# Side-chain chemistry at an antibody interface with a transport-associated OB domain

A surface of strands and loops that mixes hydrophobic side chains, charges and exposed backbone poses a double problem: a binder must cover the nonpolar patches without leaving buried polar groups unpaired. Here that surface belonged to a transport-associated OB type 2 domain-containing protein from a marine sediment metagenome, possibly represented by a single domain. All structures and binding outcomes were computed, and no affinity was measured.

Target sequence: MIKGKVAGFKGGCALVDSPIGIIACERKVGTPEGRKVTVCIRPESFEVLEGEEGRNLNTFKGKVESLLFVGESYEGEVSVGEARLIVRFNPAAILKESDEVKLYINPKRCHILLR

Starting antibody Fv: VH: QVQLVQSGAEVKKPGSSVKVSCKASGGTSDIYIISWVRQAPGQGLEWMGWILFGEGFTNYAQKFQGRVIITADESSNTAYMELNSLKSEDTAVYYCAKRYLPGFFTPDDSEELNKFIWGQGTMVTVSS VL: DIVLTQTPLSLPVSLGDQASISCRSSQSSLFSDGNSYFHWYLQKPGQSPKLLIYKVSNRASGVPDRFSGSGSGTDFTLKISRVEAEDLGVYFCSQPEGYLTLTFGAGTKLELK

The two are predicted to dock like this:
């Protein structure tokens, strides 16, 4: 989903340098520094942040480009810079196209695939 | 407004170690990087490694892997760079530099988010 | 890895001259947000480097308007319209690779003839 490069480590986490920013990911054994990777994040793994919560790793500001009702939820395309993310929104969320949104991704839900 | 103050000059023998400190004044809650860069006499800038202050992620240039250890003490807002197994070619001025890390994808027109703030440098001389 | 090639490595000048320094990158500095994060630093004798120009053409606070930056893609230029004594020193270009890694050019020494 998101292309990047492994740029650093801390214990069980790897830091990926990507076009949307730095992404902390749960580290798989043997992931080498400097390796080009893809970070895979399921649409439901994104969490919408509300208010003025502090900036932390894995937090991204984006714009809702489209929304589609998919039964029990909304699925949207969110732009973060030039990247396009597929996000599943809670049905209770009140969002519309062109809304700004803050997204968080738990490092345990960020999966590294080698390129 | 933000200043980085480094420890004083050191003279070392080959095979020994040096530990340089870098204290930041002017606190912030933002995520930032402390990078270590050295400059041998008459030479350009050579990146050694960085630490993501507050989070503890590190990365080291391949040339220094195994010889350099970068650490941080958050309570004193101080970063440290330790270089082991010193050789005469390690004679250089060692700089720390701070950069804020834009963790969010908004347009950034601020000079502060695009620049490194440099310490004054620490001369390390390795001679036998 | 990114390689920055500065030319010239030494630039002798007289005070009042125009000066031009080039830096060529092995990779584009253009990010997906449309910005080029290409910077210039000045290191005066006995001092640490100081930011001079950021994002190709923006002067840092306190930098005189005789300094200008230009360029795109992989080719960038720093110009000084009238060199003053305080401008002497070593100029470095720099470019990040992603958000975390920074690469520097070898430097251009601006010095009196």
């Amino acid at each position: 989903m998101i292309k990047g490069k492994v740029a650093g480590f801390k214990g069980g986490c790897a830091l990926v340098d990507s076009p949307i920013g730095i992404i902390a990911c749960e580290r798989k054994v043997g992931t080498p520094e400097g390796r080009k990777v893809t970070v895979c994040i399921r649409p439901e793994s994104f969490e919408v942040l509300e208010g003025e919560e502090g900036r932390n790793l894995n937090t991204f500001k984006g714009k809702v480009e489209s929304l589609l009702f998919v039964g029990e939820s909304y699925e949207g395309e969110v732009s973060v810079g030039e990247a396009r993310l597929i996000v599943r929104f809670n049905p209770a969320a009140i969002l519309k196209e062109s809304d700004e949104v803050k997204l968080y991704i738990n490092p345990k839900r960020c999966h590294i695939l080698l390129r | 407004q933000v200043q980085l103050v480094q420890s004083g000059a050191e003279v070392k023998k080959p095979g020994s170690s040096v530990k340089v400190s870098c204290k930041a004044s002017g606190g912030t809650s933002d995520i930032y990087i402390i990078s270590w860069v050295r400059q041998a006499p008459g030479q350009g800038l050579e990146w050694m490694g960085w630490i993501l202050f507050g989070e503890g992620f590190t990365n080291y240039a391949q040339k220094f892997q195994g010889r350099v250890i970068i650490t941080a003490d958050e309570s004193s807002n101080t970063a440290y760079m330790e270089l082991n197994s010193l050789k005469s070619e390690d004679t250089a001025v060692y700089y720390c530099a701070k950069r804020y890390l834009p963790g969010f994808f908004t347009p950034d027109d601020s000079e502060e988010l695009n620049k490194f703030i440099w310490g004054q440098g620490t001369m390390v001389t390795v001679s036998s | 890895d990114i390689v920055l090639t500065q030319t010239p490595l030494s630039l002798p000048v007289s005070l009042g001259d125009q000066a031009s320094i080039s830096c060529r990158s092995s990779q584009s500095s253009l990010f997906s947000d449309g910005n080029s994060y290409f910077h210039w630093y000045l290191q005066k004798p006995g001092q640490s480097p100081k930011l001079l120009i950021y994002k190709v053409s923006n002067r840092a606070s306190g930098v005189p308007d005789r300094f200008s930056g230009s360029g795109s893609g992989t080719d960038f230029t720093l110009k000084i319209s009238r060199v003053e004594a305080e401008d002497l020193g070593v100029y470095f270009c720099s470019q990040p690779e992603g958000y975390l890694t920074l690469t520097f050019g070898a430097g251009t020494k601006l010095e009196l003839k």

The prefixes H: and L: mark the antibody's heavy and light chains, each numbered sequentially; target residues have no prefix. Each round was built on and compared with the working design, the best up to that point.

## CDR-H2 and CDR-L3

Round 1 combined H:F57->Y with L:G98->H, and predicted affinity decreased sharply. H:F57 had rested against F9, K10, C13, A14, L15 and L57, while L:G98 grazed D17. The variant could not be placed reliably. A buried hydroxyl or crowding at the former glycine might have been responsible.

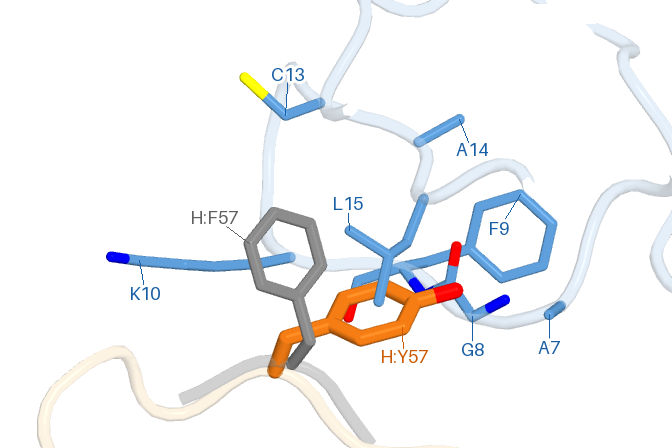
H:F57->Y near F9, K10 and L15, overlaid on the earlier pose, with the old side chain gray, the new one orange and target residues blue. In every panel, a dashed line is a polar contact in that particular model; the text counts only contacts that most of the models share.

In round 2, H:N59->M was predicted to weaken binding. The asparagine had hydrogen-bonded to E33 and the backbone of A7. The variant's pose was uncertain, but methionine has no amide with which to replace those bonds.

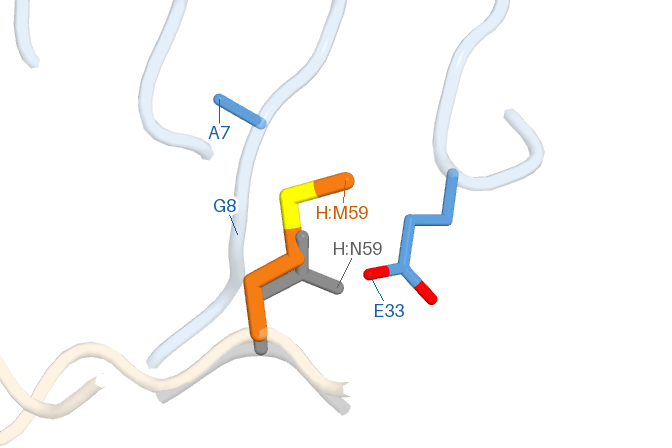
H:N59->M beside A7, G8 and E33.

Round 3 paired L:L100->D with L:T101->V and was predicted to bind far worse. L:L100 had lain against L15, D17 and I22, with a backbone hydrogen bond to D17, which L:T101 only brushed. No dependable pose emerged. A carboxylate between hydrophobic residues and another acid was a plausible cause, though it was not tested alone.

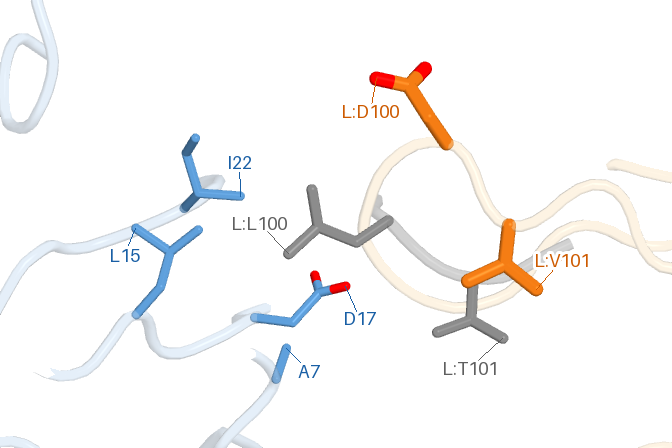
L:L100->D and L:T101->V, overlaid on the earlier pose near L15, D17 and I22.

## CDR-H3 and neighbouring loops

With H:G103->Q in round 4, predicted affinity increased. The glycine had made no persistent contact. Glutamine lay against G21 and F60, hydrogen-bonded to the backbones of I22 and L57, and paired its own backbone with that of K61. The pose shifted: H:E55 gained a salt bridge to K10, while H:F57 left C13, A14 and L57. The long, neutral amide apparently suited the target's exposed backbone, and this variant became the working design.

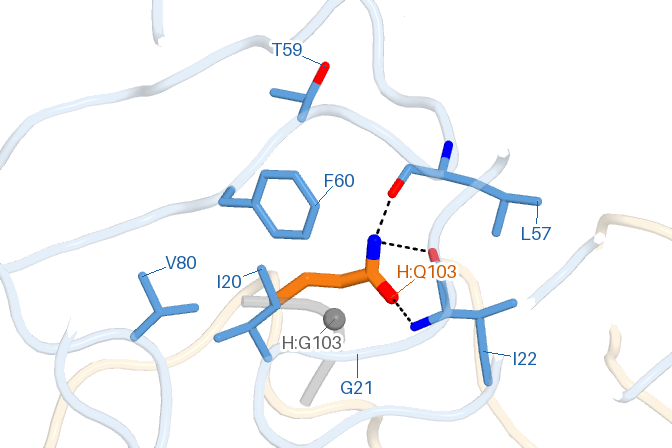
H:G103->Q among G21, I22, L57 and F60, with the old binder overlaid on the new pose.

Round 5, H:L113->S, left predicted binding essentially unchanged. Leucine's contact with G81 gave way to a glancing one with E82, and H:Q103 lost its bond to L57. The leucine seemed to contribute little, but stayed in the working design.

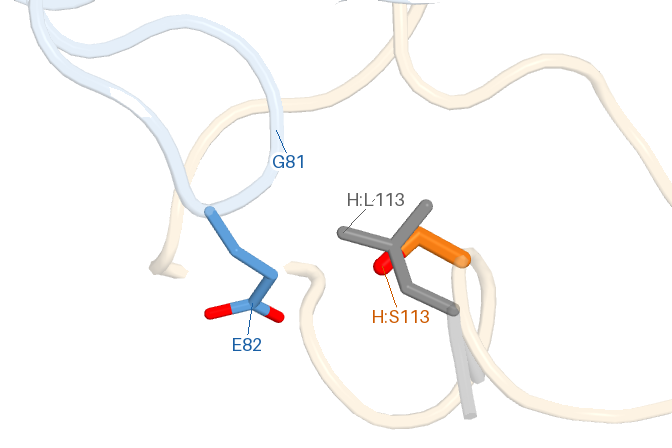
H:L113->S next to G81 and E82.

Round 6 introduced H:S110->V and H:L113->E, which together were predicted to weaken binding. The serine had hydrogen-bonded to E82 and the leucine had touched G81; neither replacement kept a stable contact. Hydrogen bonds from H:N114 to E82 and H:F105 to G81 also disappeared. Removing a hydroxyl and adding an acid could both have disfavored the approach to E82.

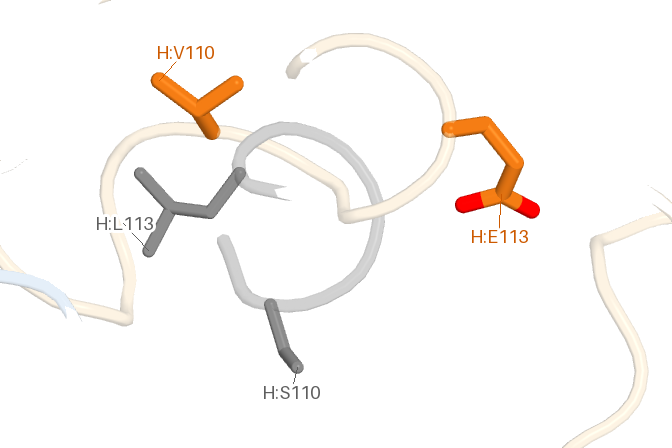
H:L113->E and H:S110->V, with the old binder overlaid on the new pose and no target residue near enough to draw.

Predicted affinity decreased in round 7, which combined H:N59->R with H:L101->N. Asparagine's bond to E33 and leucine's contact with I22 vanished, and arginine formed no lasting salt bridge in exchange. H:Q103 also lost its hold on G21 and I22. Together with round 2, this suggested that H:59 suited a short amide better than a long side chain, although the second substitution may have contributed.

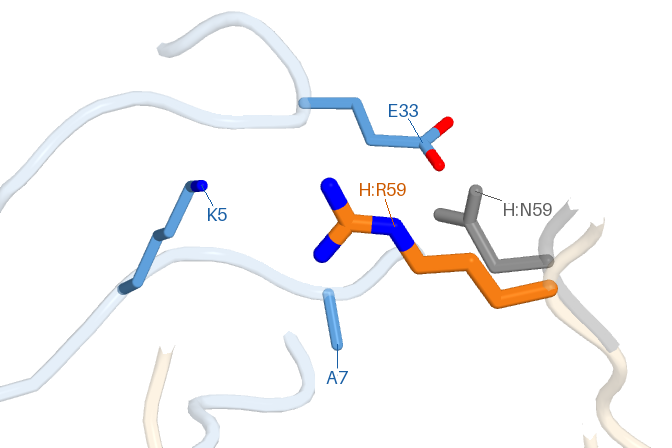
H:N59->R near K5, A7 and E33.

The round 8 variant, carrying H:P102->A and L:E97->T, was predicted to bind much worse. The proline had contacted I20 and G21 and made a backbone hydrogen bond with G81; the glutamate had formed a salt bridge with K5. With no trustworthy pose, the possible costs of a looser loop and a missing charge could not be separated.

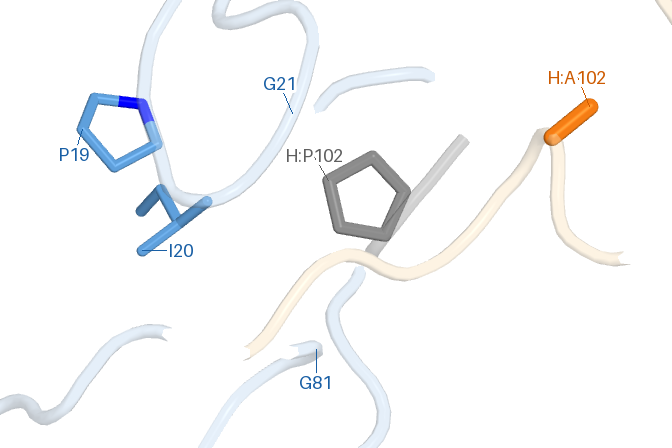
H:P102->A, overlaid on the earlier pose near I20, G21 and G81.

In round 9, H:S29->F and H:F104->D were jointly predicted to strengthen binding. The new CDR-H1 phenylalanine lay against R55, where serine had made no regular contact. Meanwhile H:104 gave up its own contact with R55 and, as aspartate, only skimmed K61. The H:D30–R55 salt bridge and the backbone bonds from H:P102 and H:F105 to G81 were lost, so the contacts did not readily explain the gain. Both substitutions were carried forward.

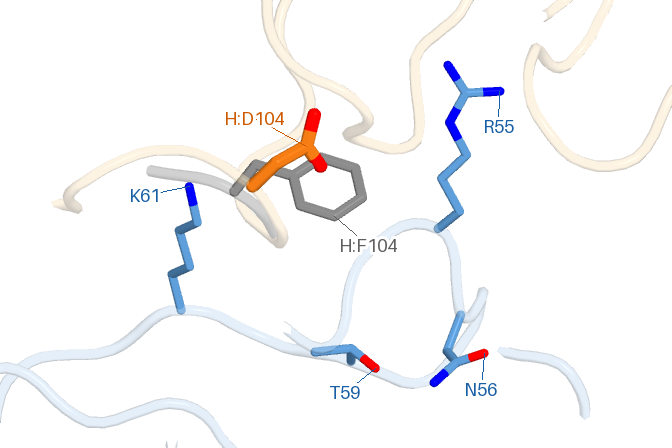
H:F104->D near R55, N56, T59 and K61.

Round 10 brought H:L113->I together with L:Y99->H, and predicted affinity increased. Isoleucine touched G81 and E82 just as leucine had. Histidine preserved tyrosine's backbone bond to D17 and its contact with P19, and added hydrogen bonds to D17 and the backbone of S18. Elsewhere, H:Q103 gained a backbone bond with I20, while H:F29 left R55. The compact imidazole plausibly fitted this polar edge better, though the pairing prevented firm attribution. Both entered the working design.

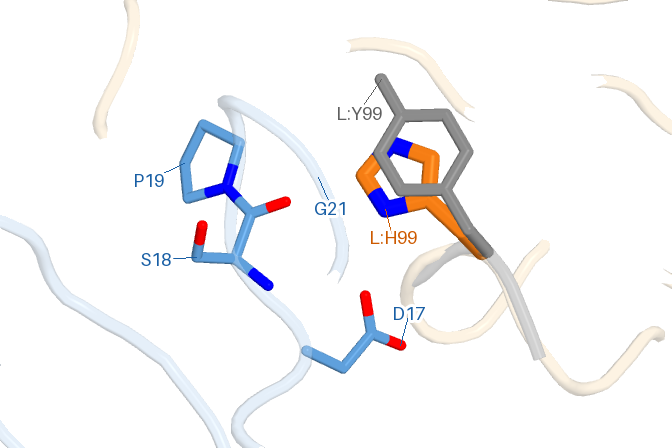
L:Y99->H beside D17, S18, P19 and G21.

## The L15 patch and the G81–E82 loop

Round 11 tested H:F57->W with H:T106->P, and the pair was predicted to bind worse. Tryptophan touched A7, G8 and L15, where phenylalanine had covered F9, K10 and L15. Threonine's contacts along K61, G62 and K63 were reduced to proline's backbone bond to K61. The H:F105–G81 bond, which had returned in the working design, was lost. Either the larger ring or a stiffened CDR-H3 could have disturbed the fit.

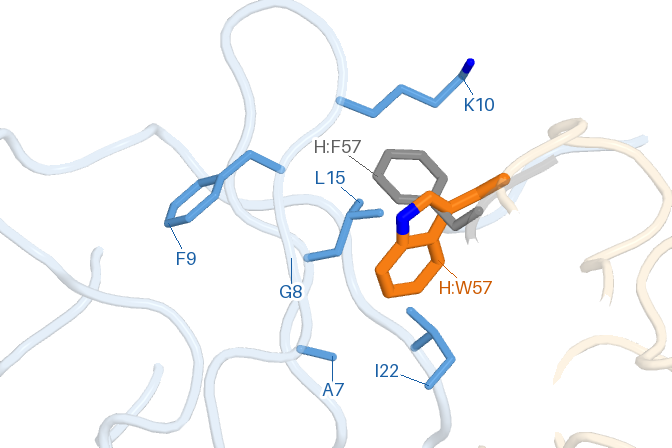
H:F57->W near A7, G8, F9, K10 and L15.

A large decrease in predicted affinity followed H:S110->K in round 12. Lysine replaced serine's hydrogen bond to E82 with a salt bridge, but the H:Q103–I20 and H:F105–G81 backbone bonds and the H:T106–G62 contact were lost. The long side chain probably satisfied E82 at the expense of the loop's overall seating.

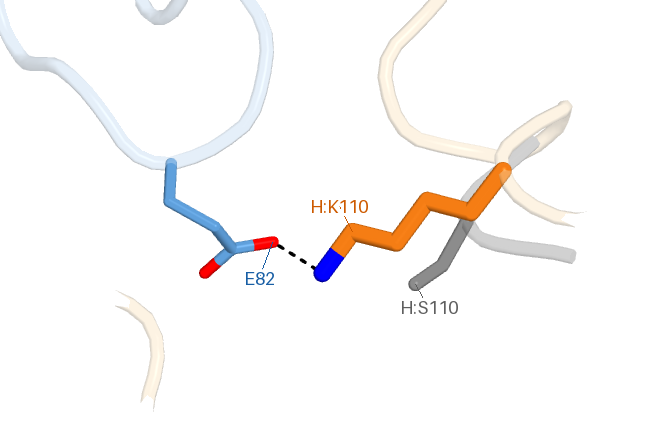
H:S110->K beside E82.

Round 13 combined H:F57->W with L:P96->G and was predicted to strengthen binding. Tryptophan now retained F9, K10 and L15 and extended over G8, C13 and A14. Neither residue at L:96 engaged the target steadily, but neighbouring contacts appeared: L:L100 bonded to D17 and H:W50 met L15. Glycine may have let CDR-L3 relax, or H:T106->P may have masked a benefit of tryptophan in round 11; neither idea was tested separately. Both substitutions were retained.

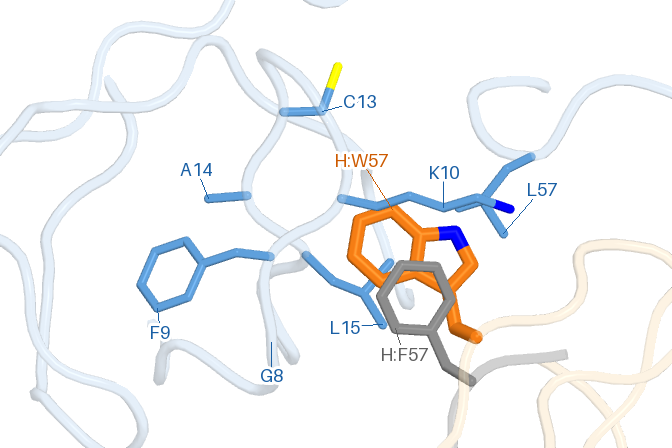
H:F57->W against G8, F9, K10, C13, A14 and L15.

In round 14, H:P107->S decreased predicted affinity. Proline had nestled against S79, G81 and E82, whereas serine offered only a backbone hydrogen bond with G81, and H:W57 lost contact with C13. The ring's close fit and rigidity were evidently worth more than the added bond.

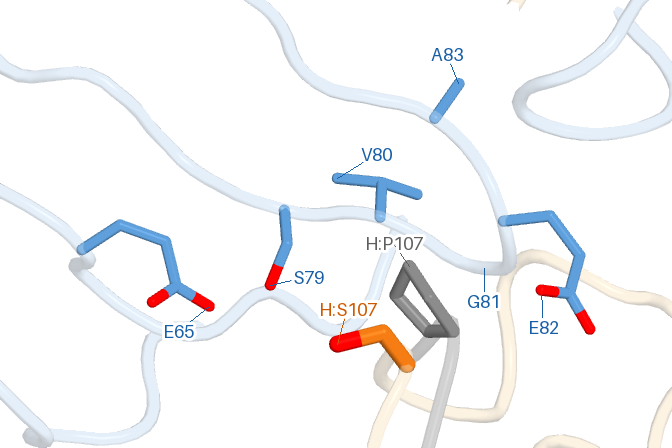
H:P107->S beside S79, G81 and E82.

Round 15 joined H:D30->N to H:W57->L and was predicted to weaken binding greatly. H:30 remained peripheral, brushing R55 before and both R55 and T59 afterwards. Leucine kept only G8 and L15 from tryptophan's broad footprint, and H:W50 and H:L52 also lost L15. Reduced coverage of this patch was the likelier cause, although it was not isolated.

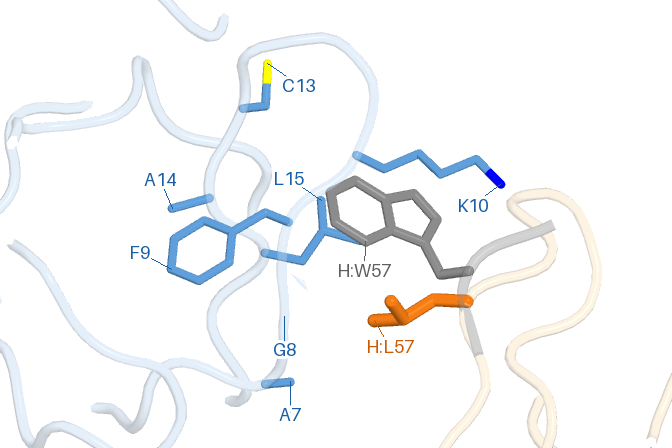
H:W57->L near G8, F9, K10, C13, A14 and L15.

## The assembled interface

The best design was that of round 13, which had a confidently modelled interface and was predicted to bind far better than the starting Fv. It carried H:S29->F, H:F57->W, H:G103->Q, H:F104->D, H:L113->I, L:P96->G and L:Y99->H.

Final sequence: VH: QVQLVQSGAEVKKPGSSVKVSCKASGGTFDIYIISWVRQAPGQGLEWMGWILFGEGWTNYAQKFQGRVIITADESSNTAYMELNSLKSEDTAVYYCAKRYLPQDFTPDDSEEINKFIWGQGTMVTVSS VL: DIVLTQTPLSLPVSLGDQASISCRSSQSSLFSDGNSYFHWYLQKPGQSPKLLIYKVSNRASGVPDRFSGSGSGTDFTLKISRVEAEDLGVYFCSQGEGHLTLTFGAGTKLELK

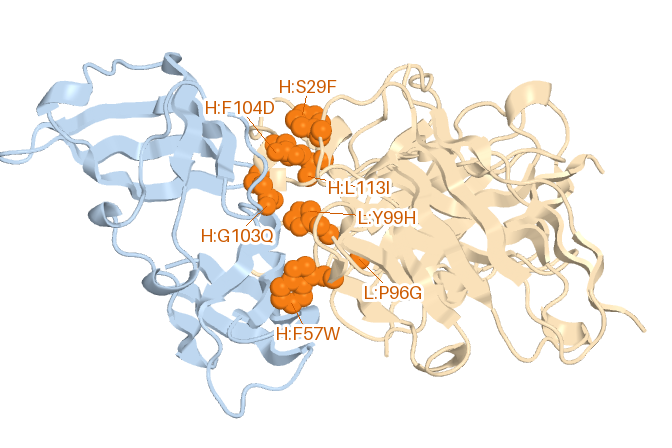
The final complex, with the target pale blue, the binder pale orange and side chains that differ from the start as orange spheres.

The predictions favored glutamine at H:103 to engage the backbone of I22 and L57, the only gain traced to a single substitution. Around G81 and E82 they favored proline at H:107 and a small hydroxyl at H:110, while H:113 tolerated serine. Near E33, they preferred the short amide of H:N59.

On evidence from paired substitutions, they also favored a broad aromatic at H:57 over the patch from G8 to L15, with tryptophan's benefit depending on context. The same kind of evidence supported histidine at L:99 beside D17, leucine at L:100 against I22, and keeping H:P102 and the L:E97–K5 salt bridge. Choices to avoid, by these predictions, were long side chains at H:59 or H:110, even with a complementary charge, and, less certainly, leucine or tyrosine at H:57 and acids facing D17 or E82.